Side-chain changes in a minibinder against a Sutterellaceae response regulator

Target sequence: MTTAAWRVLIVEPDEIRMRHYMLELMQDSAFHLAATAPNKRRAMPLIDRTPVDLAVVNARLPDGCGAEITRAVLKKNPDAHILIATDVSEENTVMQSVEAGADGYILVTNDAPRIADSLKVMAAGGSPVSPLIARSVLRALHSRNTAAPAPASDILSRRELDIMGLLAKGLTLTAIAEILSISEHTVTTHVKKIYKKLNVHSRGEAVYEARQLHLIQ

Starting binder sequence: MSELYERYERQLRERIKKDAPFEELFRFKKRFYYKFKEEYEKGEITLEELEDVLNSMVDFLVPPSFYGKQ

The two are predicted to dock like this:
């Protein structure tokens, strides 16, 4: 028997949507609206001092993004559930919200924004997701899963790895040529191939990218 | 004006005078909303009257200053 109302925080910059959310929560005994904020600056102190079970967060804020709010709420309230309620459907924003820990992502309009049913789904352990957002997430996951992995033999050839390692040690092309017993022209040709394969334009970029890809140490 | 509405307004004014925080105001208004809803269910007020009260309660809680209005 559950007798306590869920404590809700709403972070929403649009006055019309905020008003509709309040109307909705006023009429639903499952929820207690503990705090509201129109932007990140006002939301952060509230998150610090207000126990929160559920949060409704717009993905786009005038001074930040909903992912920042999502992280802050979860840091302070690890058991909280986060609903992104927004008119933003752009894939990067959707994925940023998911990566930040959002439990749901629904598209709302200014005409009749509704959140109570989504909050109930979320409180019951579900993940409310608008159909267009769900399709976008599935496409993103399919692209990651169906993308051909880099061949096991790697992005760079053996000779290119040798040269890349020596570049990372700061050696001149002349020194590299001497160590490998090849012409400096041949080293330059390999360096051009390395830059093209890593999609970089400088030695510094090449060294950084090669380390990020674990091609060198 | 109904006796319930006069009681609501009096208690609201007391809370405004004491600078009650948002959470207390929301809980207070919600408690009275359900009392007005009971009057509507008994036929003592119309749906329009109930909706007018609810809208007024929420308009108070969404201050123009948060959204750049004066």
């Amino acid at each position: 028997m559950t007798t306590a109302a869920w404590r809700v925080l709403i972070v929403e910059p649009d006055e019309i949507r905020m008003r509709h959310y309040m109307l909705e929560l006023m009429q639903d005994s499952a929820f207690h609206l503990a705090a509201t904020a129109p932007n990140k600056r006002r939301a952060m102190p509230l998150i610090d001092r207000t126990p929160v079970d559920l949060a409704v967060v717009n993905a786009r804020l005038p001074d930040g993004c909903g992912a920042e709010i999502t992280r802050a709420v979860l840091k302070k309230n690890p058991d909280a559930h986060i609903l992104i309620a927004t008119d933003v459907s752009e894939e990067n924003t959707v994925m940023q919200s998911v990566e930040a820990g959002a439990d749901g992502y629904i598209l709302v309009t200014n005409d009749a924004p509704r959140i109570a049913d989504s909050l109930k789904v979320m409180a019951a352990g579900g993940s409310p997701v608008s159909p267009l957002i769900a399709r976008s997430v599935l496409r993103a996951l399919h692209s990651r899963n169906t993308a051909a992995p880099a061949p096991a033999s790697d992005i760079l050839s053996r000779r290119e790895l040798d040269i890349m390692g020596l570049l990372a040690k700061g050696l001149t092309l002349t020194a590299i040529a001497e160590i490998l017993s090849i012409s400096e022209h041949t080293v330059t040709t390999h360096v051009k191939k390395i830059y093209k394969k890593l999609n970089v334009h400088s030695r510094g970029e090449a060294v950084y990218e090669a380390r990020q890809l674990h091609l060198i140490q | 004006m109904s006796e319930l509405y006069e009681r609501y307004e009096r208690q609201l004014r007391e809370r405004i005078k004491k600078d009650a925080p948002f959470e207390e105001l929301f809980r207070f208004k919600k408690r009275f909303y359900y009392k007005f809803k009971e009057e509507y269910e008994k036929g003592e007020i119309t749906l329009e009257e109930l909706e007018d009260v609810l809208n007024s309660m929420v308009d108070f809680l969404v201050p123009p200053s948060f959204y750049g209005k004066q």

The target was a Sutterellaceae response regulator containing a CheY-like receiver domain and an HTH DNA-binding domain. Helices 2 and 3 of the 70-residue binder lay against a target helix bearing R19, M22, L23 and M26, the following loop, and the strand from F31 to T36. The end of binder helix 3 reached target E12 to E15, P38 and R42. All structures and binding effects described here were computational predictions, not measurements.

(1) The F26K, F66Y variant was predicted to bind far less tightly than the starting design. Binder F26 had rested on target L25, M26, H32 and L33, and binder F66 on target P38 and R42. The candidate could not be placed reliably. Burying a charged lysine in a largely nonpolar patch was a plausible cause, although the two changes were not separated.

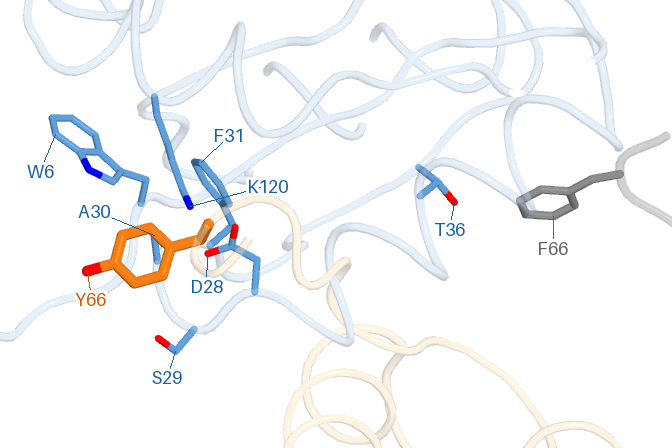
F66Y laid onto the earlier pose, with the old side chain gray, the new one orange and target residues, including D28, F31 and T36, blue. Throughout, dashed lines are the polar contacts of just the one model drawn; the description keeps to bonds found in a majority of the models.

(2) For V58P with L61Q, both in helix 3, the prediction was sharply reduced binding. Binder V58 had contacted target R19, M22 and L23, and binder L61 had also covered target M22. No dependable complex emerged. Proline may have distorted the helix, and glutamine would have put a polar group against the methionine.

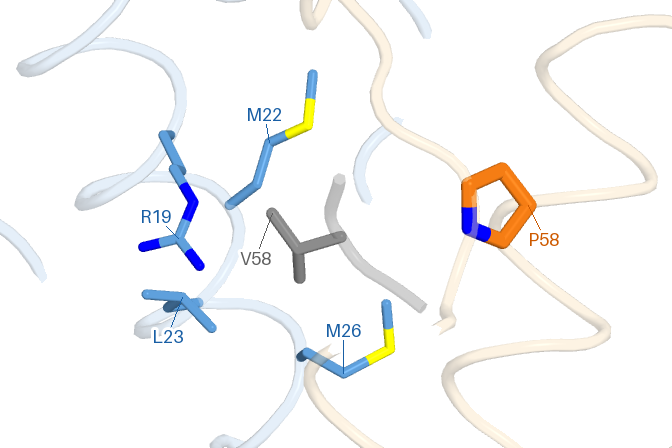
V58P laid onto the earlier pose, beside target R19, M22, L23 and M26.

(3) E9D with K29M was computed to be roughly binding-neutral and was not kept. Binder position 9, in helix 1, made no persistent target contact with either residue. In helix 2, methionine lay against target M26 as lysine had, suggesting that either long side chain could supply this contact.

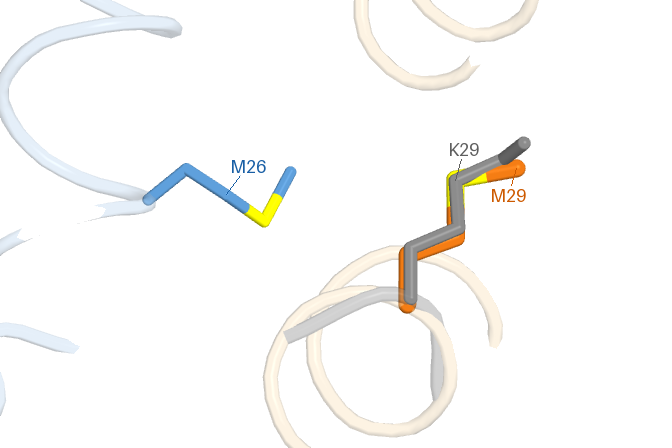
K29M beside target M26.

(4) The complex with the N55D, Y67H variant was predicted to be less tight than the starting one. Binder D55 replaced a hydrogen bond to target R19 with a salt bridge. Binder Y67 had hydrogen-bonded to the target E12 backbone and nestled among P13, D14, E15, M18 and P38, whereas histidine held no lasting contact. Binder F66 also left target R42. These losses may have outweighed any benefit from the new charge pair.

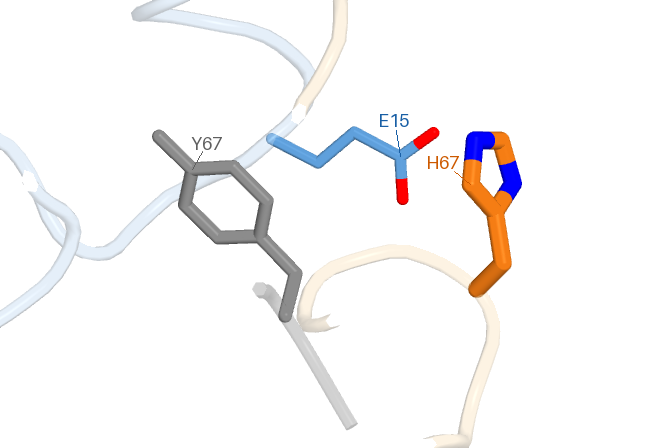
Y67H near target E15, with the old binder laid onto the new pose.

(5) Modelling F22I with K30T indicated greatly reduced binding. Binder F22 had spread over target M22 and L33 to T36, but isoleucine only grazed M22 and T36. Binder K30 had hydrogen-bonded to the target backbone at L25, D28 and F31, while threonine merely brushed target M26. Other contacts loosened too, although binder M57 gained one with target M26. Both replacements in helix 2 appeared too short to reach their predecessors' partners.

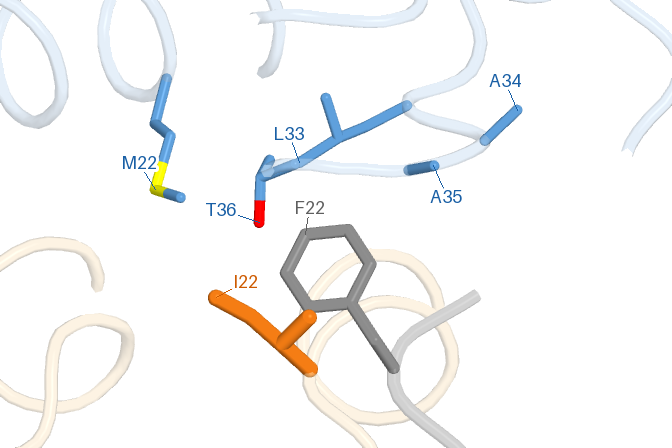
F22I beside target M22 and L33 to T36.

(6) Y67R with K69P was a large predicted loss for binding. The tyrosine had occupied the patch around target P13 and E15, whereas binder K69, in the terminal loop, had scarcely reached E15. With no reliable placement of the candidate, loss of the aromatic ring could not be distinguished from an effect of the new charge or a stiffer tail.

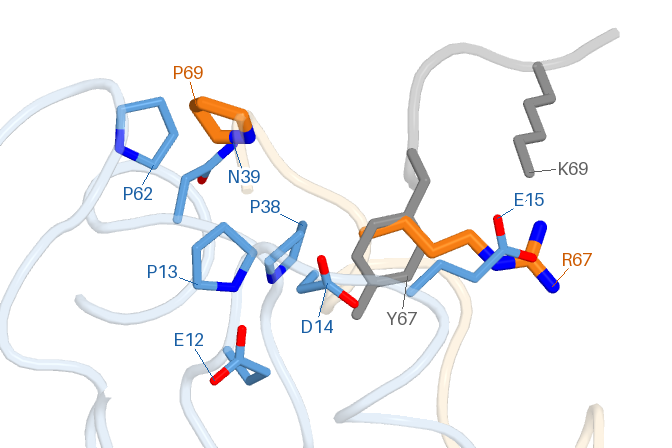
Y67R and K69P laid onto the earlier pose, near target E12 to E15 and P38.

(7) The R27A, K30Q variant was predicted to bind more tightly than the start and became the best design so far. Binder Q30 preserved the hydrogen bonds to the target backbone at L25, D28 and F31, still lay against M26, and added a hydrogen bond to H32. Binder positions 23 and 27 released target H32, while binder Y34 gained contacts with target D28 and S29. An amide, able both to donate and to accept hydrogen bonds, may have suited this loop better than lysine's amine.

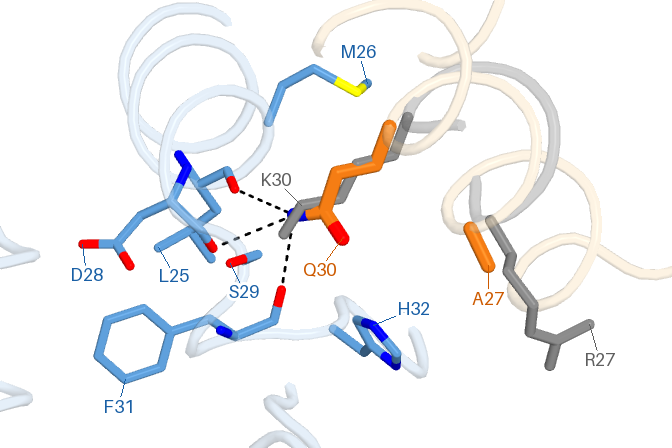
K30Q and R27A with target L25, M26, D28, S29, F31 and H32.

(8) For L54W, the calculation pointed to much weaker binding than that of candidate 7. Binder L54, in helix 3, had fitted against target L23, M26 and Q27, and the variant gave no credible bound arrangement. Tryptophan was probably too bulky for that space.

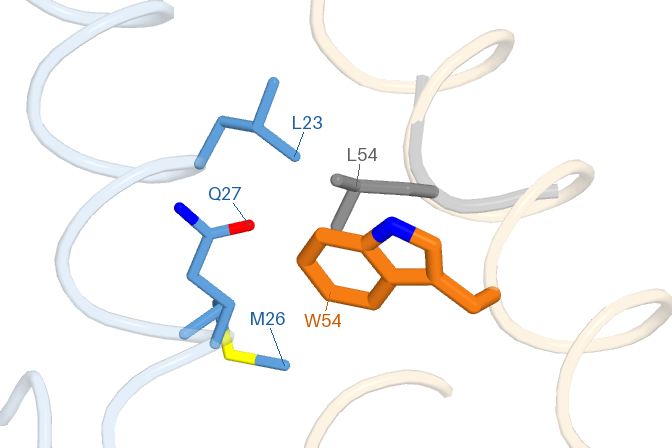
L54W beside target L23, M26 and Q27.

(9) E23D with Y34F was a predicted gain for binding over candidate 7, and both helix 2 changes were carried forward. Binder D23 touched target A34 as glutamate had. Binder F34 gave up tyrosine's hydrogen bonds to the backbone of target Q27, D28 and S29 and instead packed against those residues. Binder Q30 lost its bond to target H32. The hydroxyl may not have repaid the cost of shedding water, but the contacts did not clearly explain the gain.

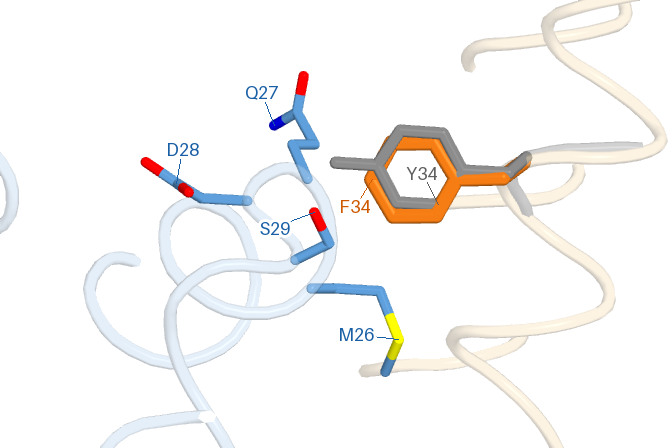
Y34F beside target M26 to S29.

(10) The complex with the P64V variant was computed to be tighter than that of candidate 9, making this the best design so far. Proline had made no sustained contact, and valine only skimmed target R42. Nearby, however, binder S65 gained a hydrogen bond to target T36, and binder F66 traded target R42 for P13 and E15. Binder F22 lost target A34 and A35. Removing proline probably let the end of helix 3 settle differently against the target.

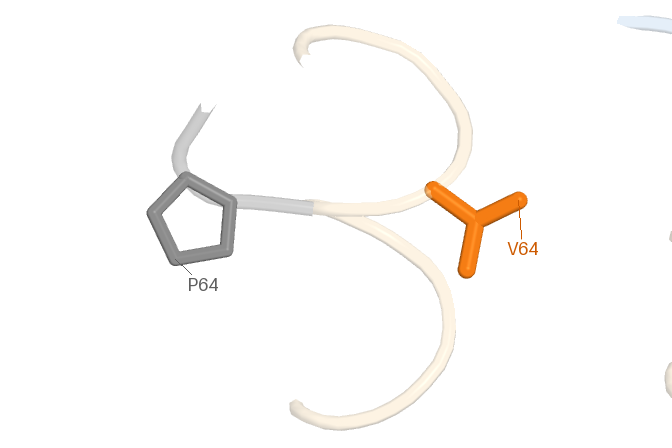
P64V, with the old binder laid onto the new pose and no target residue close enough to draw.

(11) The reversion A27R left predicted binding about the same, so alanine stayed. Arginine lay against target H32 and hydrogen-bonded to it, where alanine had hardly touched. These contacts apparently added little, suggesting that K30Q had driven the gain in candidate 7, though the surrounding sequence had since changed.

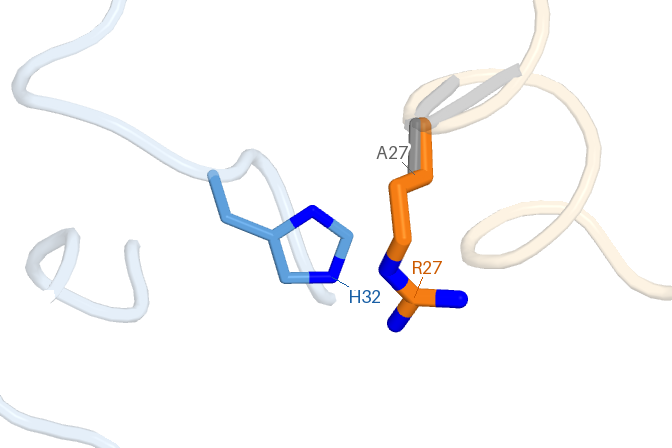
A27R beside target H32.

(12) Q30A was a severe loss for predicted binding. Alanine could not reproduce glutamine's hydrogen bonds to the target backbone at L25, D28 and F31, and offered less surface to M26. No trustworthy pose remained, consistent with binder position 30 anchoring helix 2 to the target loop.

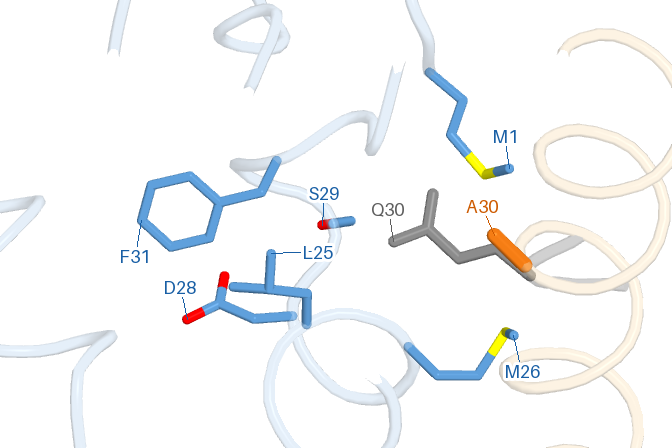
Q30A laid onto the earlier pose, near target L25, M26, D28, S29 and F31.

(13) The Y67H variant was expected to bind about as tightly as candidate 10 and was not retained. Tyrosine had packed against and hydrogen-bonded to target E15, while histidine made only glancing contact with E15 and R42. Binder F66 by now covered much of the patch that Y67 had originally occupied. This may explain the contrast with candidate 4, although that candidate also carried N55D.

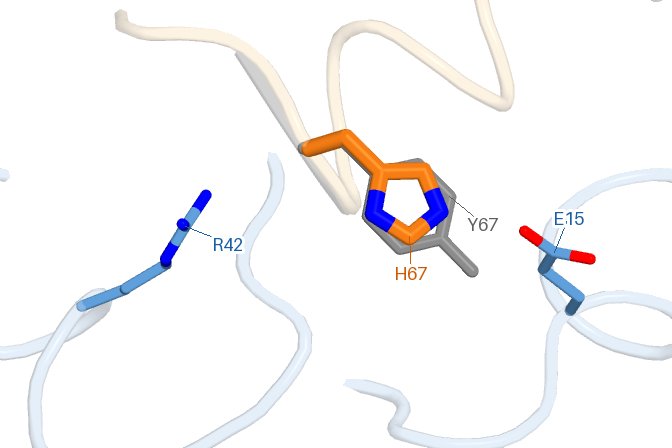
Y67H near target E15 and R42.

(14) For F22R with L54F, modelled binding fell steeply. Binder F22 had covered target M22, L33 and T36, and binder L54 had met target L23, M26 and Q27. The candidate found no well-defined position. Charge on a mostly nonpolar surface, crowding like that suspected for L54W, or both could have been responsible.

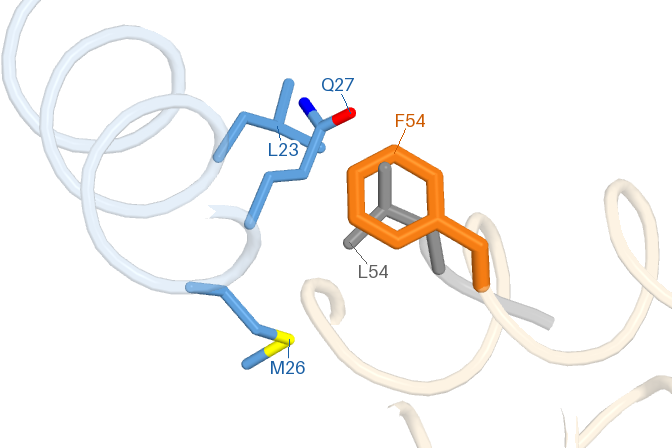
L54F beside target L23, M26 and Q27.

(15) R31K with N55H was essentially binding-neutral in the prediction, and neither change was adopted. Binder position 31 had no stable target contact before or after. Binder H55 maintained the hydrogen bond to target R19 and added contact with L23, without evident benefit.

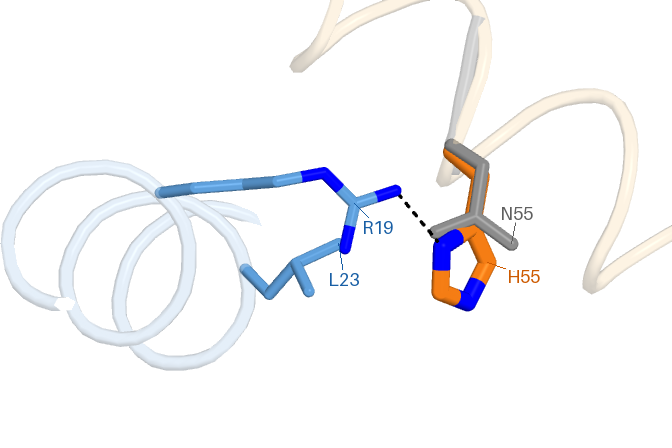
N55H beside target R19 and L23.

The best design overall was candidate 10, carrying E23D, R27A, K30Q, Y34F and P64V. Its interface was modelled with confidence, and its predicted binding was far better than that of the start.

Final binder sequence: MSELYERYERQLRERIKKDAPFDELFAFKQRFYFKFKEEYEKGEITLEELEDVLNSMVDFLVPVSFYGKQ

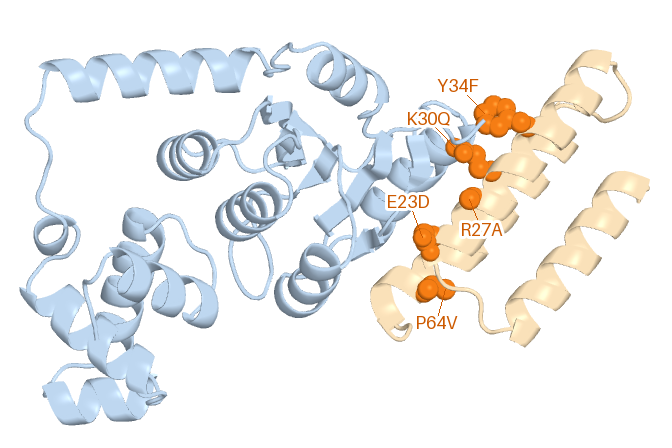
The final complex, with the target pale blue, the binder pale orange and side chains that differ from the start as orange spheres.

The predictions favored a binder that covered target M22, L23, M26 and L33 with nonpolar side chains: phenylalanines at binder positions 22 and 26, and aliphatic residues at 54, 58 and 61. Position 30 needed a polar side chain long enough to hydrogen-bond to the target backbone, with glutamine the best supported. Phenylalanine at 34 was favored together with aspartate at 23. Binder N55 and D59 supplied polar partners for target R19, and valine was preferred to proline at 64, with binder F66 lying over target P13 to E15. Binder positions 9, 27, 29, 31 and 55 tolerated at least one alternative, as did 67 in the final background. The predictions argued most directly against alanine at 30 and tryptophan at 54. On the weaker evidence of paired changes, they also disfavored positive charge at 22 or 26, a smaller residue at 22, and proline or polar residues in the nonpolar face of helix 3.